User: The target is tryptophanase from Mycobacterium, possibly just one domain of it: MDDGAESDLAWELADVISALLPDPDRFRLYAAIGSGESYTAIETALHTMAHHRAAIPAELITKLTDWLRAYAHSVDAPRLRELIHAIDPLP

The starting binder is a nanobody, numbered sequentially like the target: QLQLVESGGGLVQAGGSLRLSCTASGSTNIGGWFRQGPGKEREFVAVISSDGGRTYYVDSVKGRFTISRDNAKNTLYLQMNSLKSEDTAVYYCAARAAPDLGGPVYWGKGTRVTVSS

Predicted starting complex, target first:
């Protein structure tokens, strides 16, 4: 996944889950996007979704799986994979 | 290396308007405006997606500020209306070069906005 696709994924996640988040979590997510830290924004979104048990469209789960393949060597990859696998898809 | 130059700052009366511009030396993936008030840390103001289709604002500026971009000119804008004294700050733009994958976020030198009562 290139940097443009990562940024687009971060925006898609933020738009989908923003209404489900408390204001502080929502602000933090968009601030990370605004500072150009799309990886951090996606990682934060995954942790926030796990905490709030958020559901997202299945196509976004597929994009998250593809995104993580670019970081398969990261020490965080096993934990992030567990977070992605735990996400409930919206119909 | 991407260079960003802000302009449009100045002295304005409360209730007035200013339009800030940030011209980049090349194409950018994302863009955001930040500000630093006297004695404060730099804070987020607004962000816009690379195609201009998505925006997000800090609550204190919603309804008063509008971020936009003109990609043909490599320029980000911040239209500031209904200015208040608490908007006094040095305003910075930030952007990442496109298609510079994995590259750093670049910052401008800032433009000063002073809102007098």
């Amino acid at each position: 996944m290139d940097d443009g696709a990562e940024s687009d994924l971060a925006w898609e996640l933020a738009d989908v889950i923003s209404a489900l988040l408390p204001d502080p979590d929502r602000f933090r997510l968009y601030a990370a996007i605004g500072s150009g830290e799309s990886y951090t924004a996606i990682e934060t979104a995954l942790h926030t979704m796990a905490h709030h048990r958020a559901a997202i469209p299945a196509e976004l789960i597929t994009k998250l799986t593809d995104w993580l393949r670019a970081y398969a060597h990261s020490v965080d990859a096993p934990r992030l994979r567990e977070l992605i696998h735990a996400i409930d898809p919206l119909p | 290396q991407l260079q960003l130059v802000e302009s449009g700052g100045g002295l304005v009366q409360a209730g007035g308007s200013l339009r800030l511009s940030c011209t980049a030396s090349g194409s950018t993936n994302i863009g955001g405006w930040f500000r630093q008030g006297p004695g404060k840390e730099r804070e987020f103001v607004a962000v816009i997606s690379s195609d201009g289709g998505r925006t997000y604002y800090v609550d204190s500026v919603k309804g008063r500020f509008t971020i936009s971009r003109d990609n043909a000119k490599n320029t980000l804008y911040l239209q500031m209306n209904s200015l208040k004294s608490e908007d006094t700050a040095v305003y910075y733009c930030a952007a990442r070069a496109a298609p510079d994958l994995g590259g750093p976020v670049y910052w401008g030198k800032g433009t000063r906005v002073t809102v007098s009562s």

All structures and binding outcomes here are computed predictions rather than measurements.

In the binder, Ile48 only grazes target Trp11. Would Ile48Trp be worth keeping?

Reply: No, predicted binding declines, and the starting design remains the baseline. The variant cannot be placed reliably on the target. The larger ring may disturb neighbouring binder residues Val47 and Ser49, which both rest against that tryptophan.

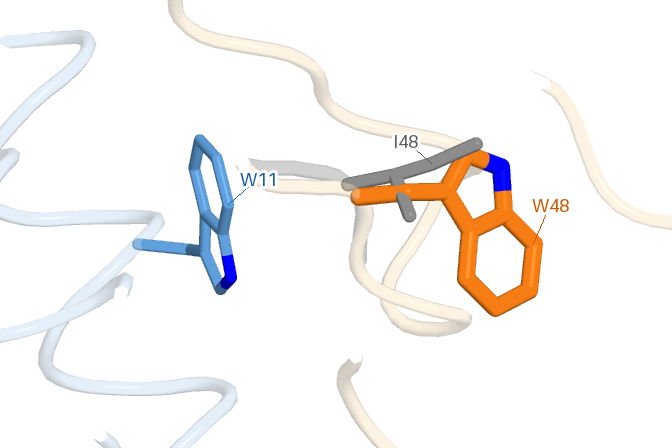
Ile48Trp laid onto the earlier pose near target Trp11, with the old side chain gray, the new one orange and the target blue. The close-ups each come from a single predicted structure, whose polar contacts are dashed; some don't hold up in repeat predictions, and the text doesn't count them.

User: Binder Ser50 has no stable contact with the target. Would Ser50Pro disrupt binding?

Reply: No, it enhances predicted binding and becomes the baseline. Pro50 brushes target Ser7, Asp8 and Trp11, and may help by stiffening its loop. Elsewhere, binder Ala94 meets target Ser35, and binder Leu101 meets target Tyr39. Binder Arg96 trades its bonds to target Asp3 and Gly36 for a salt bridge with Glu37, while binder Asn29 loses its hydrogen bond to Asp3.

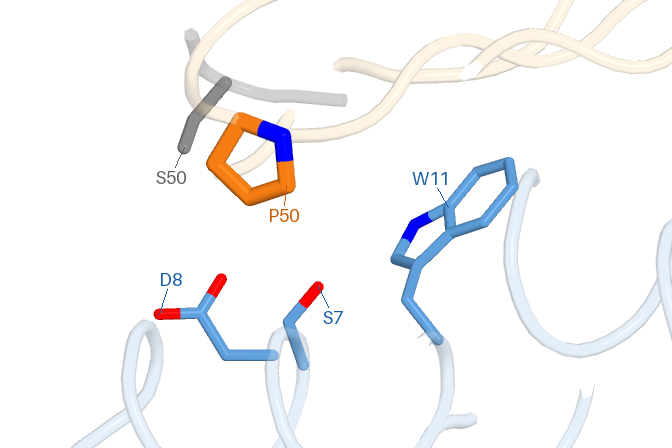
Ser50Pro with target Ser7, Asp8 and Trp11.

User: Binder Gly31 lies just within reach of target Gly34. Does Gly31Met leave binding intact?

Reply: No, it severely impairs predicted binding and is dropped. No dependable arrangement of the complex emerges. There may be no room for a long side chain, or the loop may need a backbone shape that favors glycine.

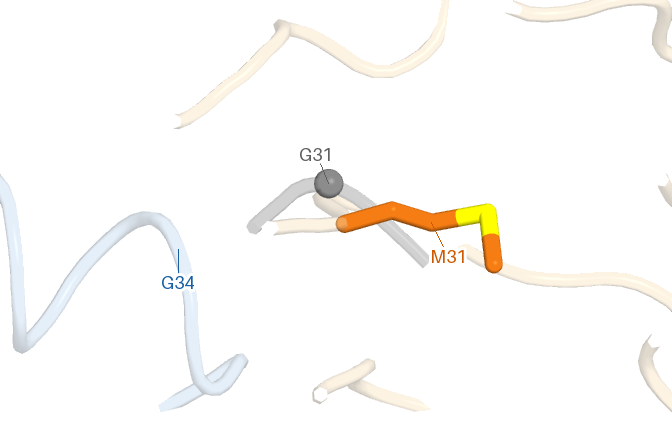
Gly31Met laid onto the earlier pose, with target Gly34.

User: Binder Ser49 rests against target Trp11. How does Ser49Ile affect recognition of the target?

Reply: Predicted recognition suffers badly, so serine stays. The binder's placement becomes uncertain. Although isoleucine often suits an aromatic neighbour, its branched side chain is probably too big for this space.

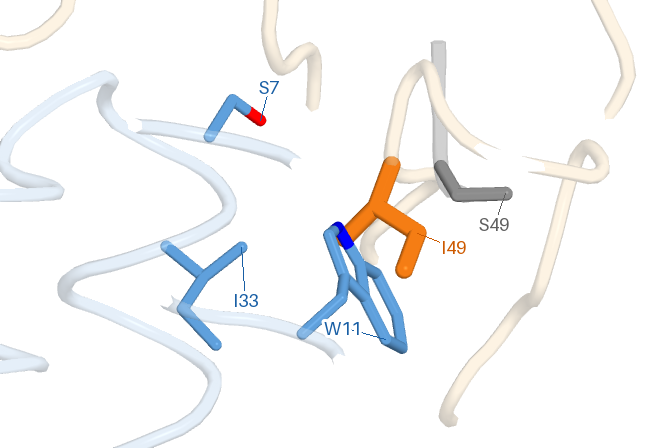
Ser49Ile laid onto the earlier pose, with target Ser7, Trp11 and Ile33.

User: Binder Tyr56 lies against target Arg26, Phe27 and Tyr30, and hydrogen-bonds to Arg26. Does the Tyr56Asp variant lose affinity?

Reply: Yes, much of the predicted affinity is lost, and the baseline stands. The modelled binder finds no convincing position. Aspartate could in principle pair with the arginine, but it likely cannot replace a broad ring on this largely aromatic surface.

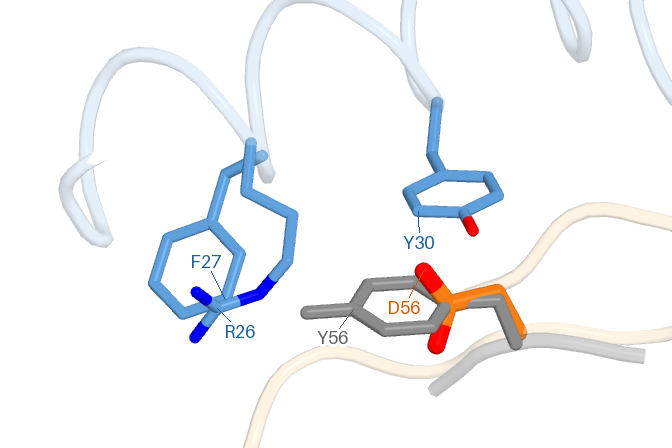
Tyr56Asp laid onto the earlier pose, with target Arg26, Phe27 and Tyr30.

User: Binder Thr55 has only glancing contact with target Trp11. Would Thr55Val be worth adopting?

Reply: Not especially; predicted binding barely changes, and threonine is retained. Valine skims Trp11 in the same way, and binder Arg96 regains its hydrogen bond to the backbone of target Gly36. Threonine and valine are similar in shape, which suggests that the hydroxyl matters little here.

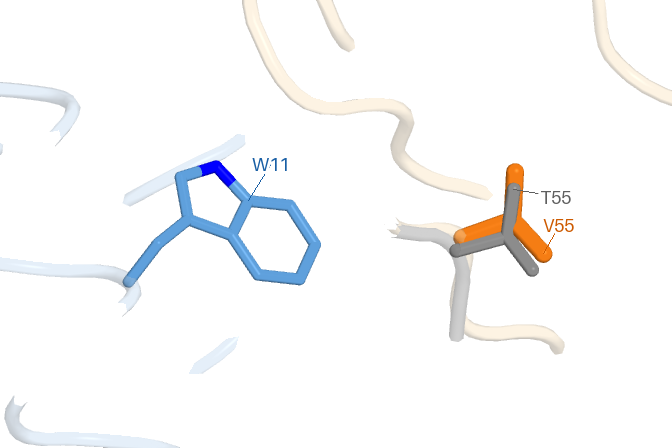
Thr55Val with target Trp11.

User: Binder Pro99 sits against target Asp3. Would Pro99Gly disrupt binding?

Reply: No, computed binding improves, and Pro99Gly joins Ser50Pro in the baseline. Gly99 keeps only light contact with Asp3. Binder Leu101 exchanges target Tyr39 for Glu6, binder Trp107 reaches target Ser35, and binder Arg96 loses its salt bridge with target Glu37. A more flexible backbone may let this long loop settle better against the target.

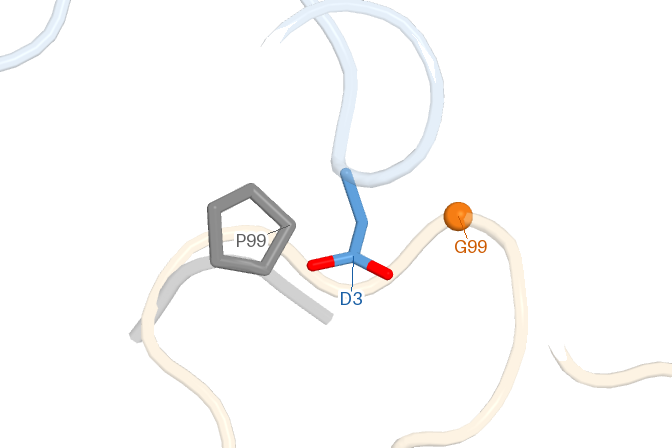
Pro99Gly with target Asp3, the old binder laid onto the new pose.

User: Binder Ala94 contacts target Ser35. Does Ala94Asn leave binding intact?

Reply: No, it impairs predicted binding and is not kept. Asn94 hydrogen-bonds to the backbone of target Gly34, and binder Phe44 gains contact with target Phe27. However, binder Phe44 and Val47 both lose target Tyr30, and binder Tyr56 loses its hydrogen bond to target Arg26. Accommodating the larger residue seems to cost more than the new bond returns.

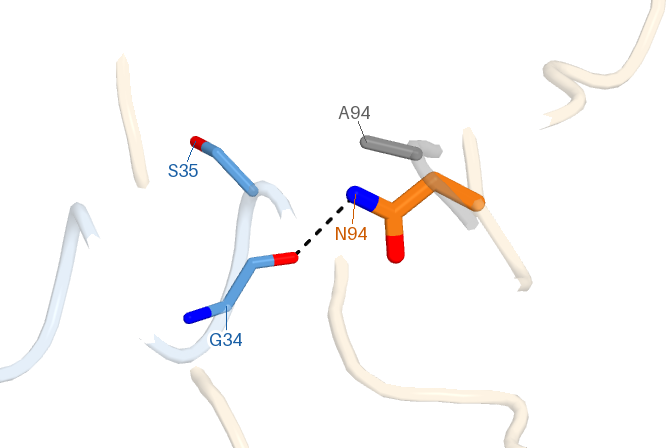
Ala94Asn with target Gly34 and Ser35.

User: Binder Tyr56 still covers target Arg26, Phe27 and Tyr30. Can you help me understand the effect of Tyr56Ser on recognition?

Reply: Recognition is predicted to suffer greatly, so tyrosine remains. The binder shifts, leaving Ser56 against target Trp11 and Tyr30. Binder Phe44, Phe34 and Arg54 lose their close contacts with target Ala31, Ser35 and Asp15, respectively. Since both a charged and a neutral small residue fare poorly, the large ring probably helps seat the binder.

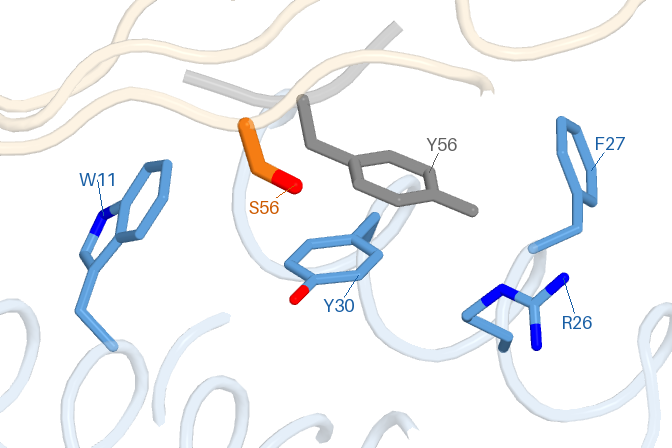
Tyr56Ser with target Trp11, Arg26, Phe27 and Tyr30.

User: Binder Asn29 lies against target Gly4. Does the Asn29Asp variant lose affinity?

Reply: Yes, expected affinity falls sharply, and the mutation is discarded. The complex is too uncertain to show new contacts. Because the side chain hardly changes size, the likely cause is its new negative charge near the target's acidic N-terminal stretch, particularly Asp3.

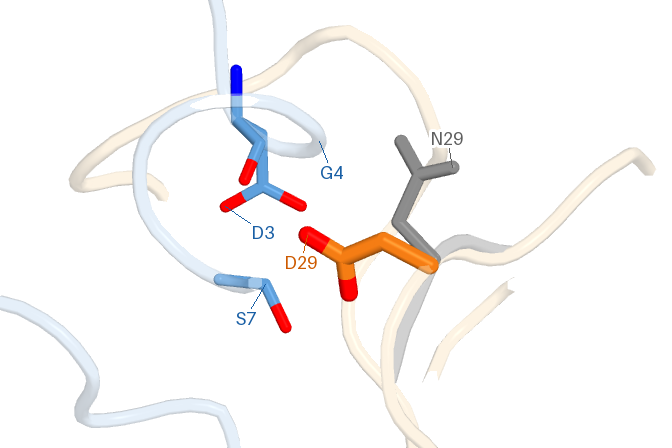
Asn29Asp laid onto the earlier pose, with target Asp3, Gly4 and Ser7.

User: In the current baseline, binder Arg96 rests on target Asp3, forms a salt bridge with it and hydrogen-bonds to the backbone of target Gly36. Would Arg96His be worth keeping?

Reply: No, predicted binding declines steeply. His96 hydrogen-bonds to Asp3 and touches Gly36, but the salt bridge and the backbone bond are gone. Histidine is shorter and mostly neutral, so it probably lacks the reach and charge this site favors.

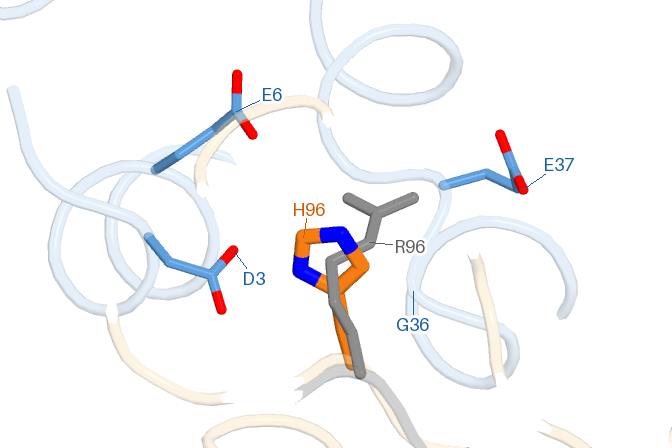
Arg96His with target Asp3, Glu6, Gly36 and Glu37.

User: Returning to binder Ser49, against target Trp11, would Ser49Met disrupt binding?

Reply: Yes, modelled binding is heavily disrupted, and serine is kept. No trustworthy binding geometry appears. Methionine is flexible and unbranched, so branching alone is unlikely to explain the isoleucine result. Extra bulk or loss of the hydroxyl would fit both.

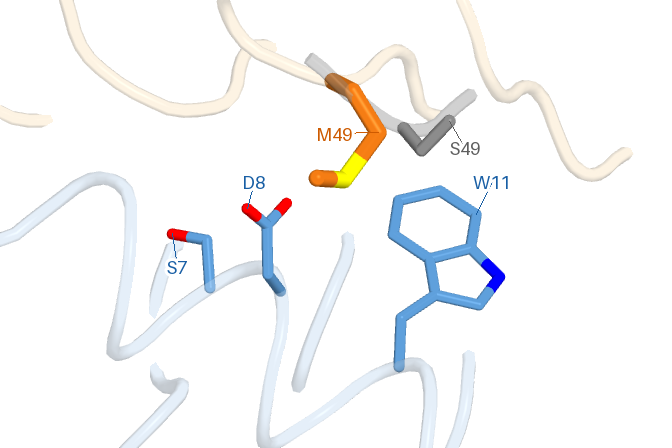
Ser49Met with target Ser7, Asp8 and Trp11.

User: Binder Arg96 still links target Asp3 and Gly36. Does Arg96Glu leave binding intact?

Reply: No, predicted binding is far weaker, and arginine stays. The binder has no well-defined placement. Glutamate would put a negative charge near target Asp3, Glu6 and Glu37, probably turning attraction into repulsion. Together with the histidine result, this points to a need for positive charge.

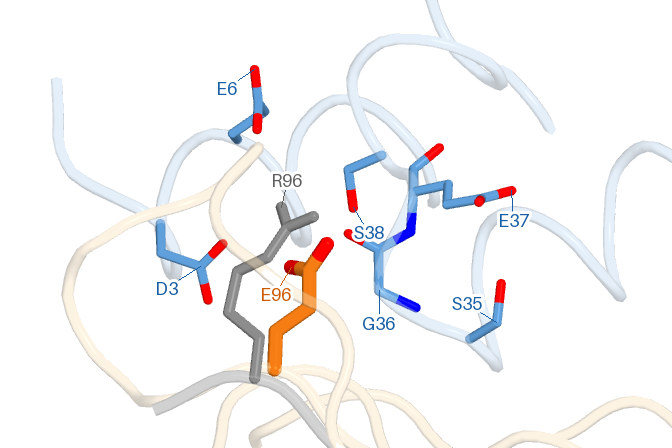
Arg96Glu laid onto the earlier pose, with target Asp3, Glu6, Gly36 and Glu37.

User: Binder Gly99 lightly touches target Asp3. What does Gly99Arg do to recognition?

Reply: Predicted recognition looks essentially the same, so the baseline keeps glycine. Arg99 finds no lasting partner, though binder Arg96 gains close contact with target Gly36. Positive charge seems to add little unless it is positioned to pair. The earlier gain here may owe more to removing proline than to glycine itself.

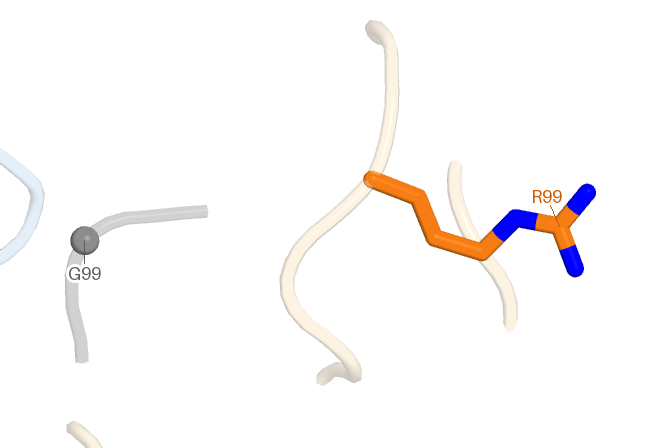
Gly99Arg, the old binder laid onto the new pose, with no target residue close enough to draw.

User: Ser49Leu again replaces the binder serine beside target Trp11. Does this variant lose affinity?

Reply: Yes, the predicted loss is large, and the baseline is unchanged. Once more the binder cannot be positioned with confidence. Isoleucine, methionine and leucine differ in shape but share the outcome, suggesting a tight space suited to a small, perhaps polar, residue.

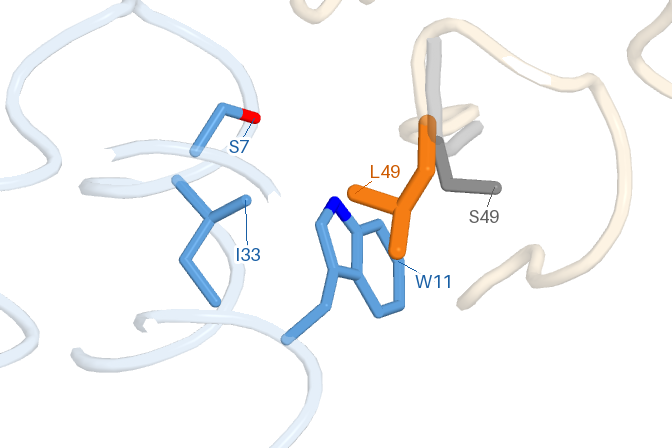
Ser49Leu laid onto the earlier pose, with target Ser7, Trp11 and Ile33.

User: Binder Ile30 lies across target Gly34 and Gly36. If Ile30Asp were adopted, would it be worth keeping?

Reply: Yes, predicted binding improves, and it enters the baseline. Asp30 hydrogen-bonds to target Ser7 and Trp11 and sits against Ile33. Binder Asn29 gains a hydrogen bond to the backbone of target Asp3, binder Tyr56 reaches Trp11, and binder Asp59 forms a salt bridge with target Arg26. Binder Arg54 and Leu101 lose contact with target Asp15 and Tyr71, respectively.

The carboxylate probably benefits from the serine hydroxyl and the indole NH, both hydrogen-bond donors. That may be why aspartate helps here but hurts at neighbouring position 29.

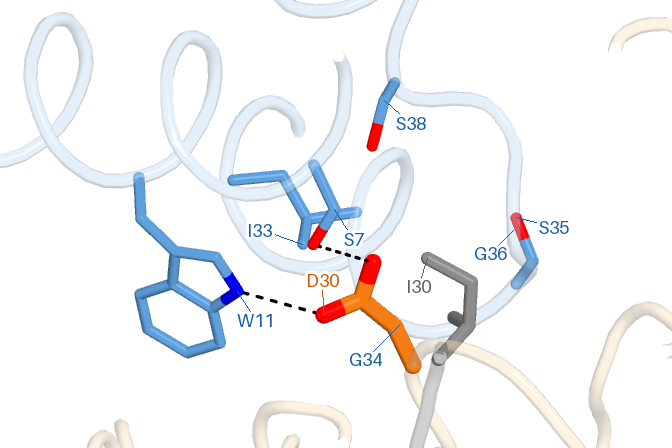
Ile30Asp with target Ser7, Trp11, Ile33, Gly34 and Gly36.

User: Binder Val47 nestles among target Trp11, Tyr30, Ile33 and Gly34. Would Val47Tyr disrupt binding?

Reply: Yes, predicted binding is badly disrupted, so valine stays. The variant yields no reliable complex. Valine appears to fill this hydrophobic hollow already, and a tyrosine ring would likely force the surfaces apart.

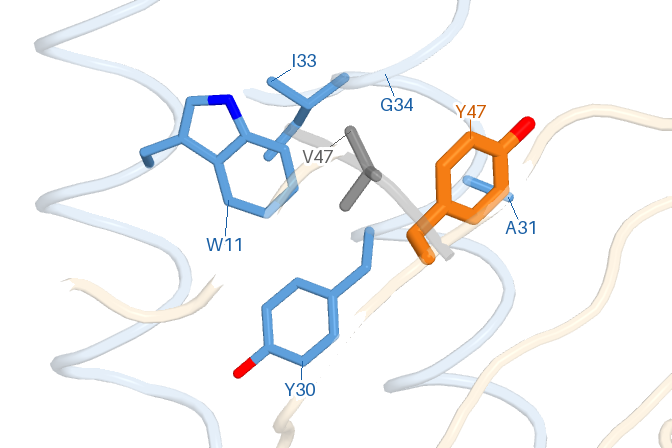
Val47Tyr with target Trp11, Tyr30, Ala31, Ile33 and Gly34.

User: Binder Leu101 leans on target Asp3 and Glu6. Does Leu101Gly leave binding intact?

Reply: No, it greatly impairs computed binding and is not carried forward. The Gly101 backbone hydrogen-bonds to Asp3, but the side-chain contacts vanish. Binder Asn29 also loses its hydrogen bonds to Asp3, and binder Ala94 loses target Ser35. Leucine's bulk may brace the start of the target's helix, and glycine may also loosen the binder's loop.

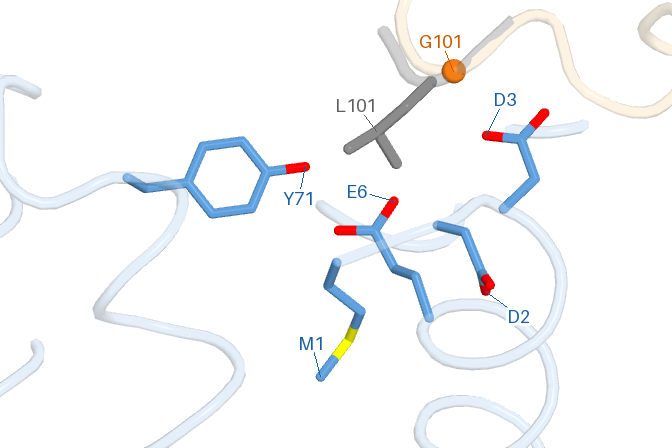
Leu101Gly with target Met1, Asp2, Asp3, Glu6 and Tyr71.

User: Which design ranks highest overall?

Reply: The Ile30Asp/Ser50Pro/Pro99Gly variant is predicted to bind far better than the start, with moderate confidence in its modelled interface.

Its sequence is: QLQLVESGGGLVQAGGSLRLSCTASGSTNDGGWFRQGPGKEREFVAVISPDGGRTYYVDSVKGRFTISRDNAKNTLYLQMNSLKSEDTAVYYCAARAAGDLGGPVYWGKGTRVTVSS

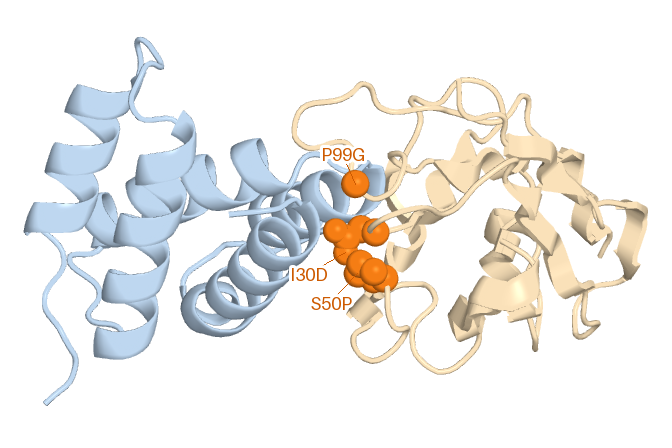
The whole final complex, with the target pale blue, the binder pale orange and side chains that differ from the start as orange spheres.

User: What does this target want from a binder?

Reply: The predictions favor a close fit to the target's aromatic face of Trp11, Phe27 and Tyr30. On the binder, that means a large ring such as Tyr56, a compact hydrophobic residue such as Val47, and a small one such as Ser49. Binder Asp30 adds hydrogen bonds to target Ser7 and Trp11. Binder Phe34, Phe44, Val105 and Trp107 cover the target's stretch from Tyr30 to Glu37, although no step tests them.

Near the target's acidic Asp3 and Glu6, the predictions favor a long, positive side chain at binder position 96, a neutral amide at 29 and leucine's bulk at 101. Loop shape also seems to matter, with proline favored at 50 but not at 99. Position 55 tolerates valine, and 99 accepts glycine or arginine.

The changes to avoid in the binder, by these predictions, are added bulk at 31, 47, 48, 49 or 94, negative charge at 29 or 96, histidine at 96, and small replacements for Tyr56 or Leu101.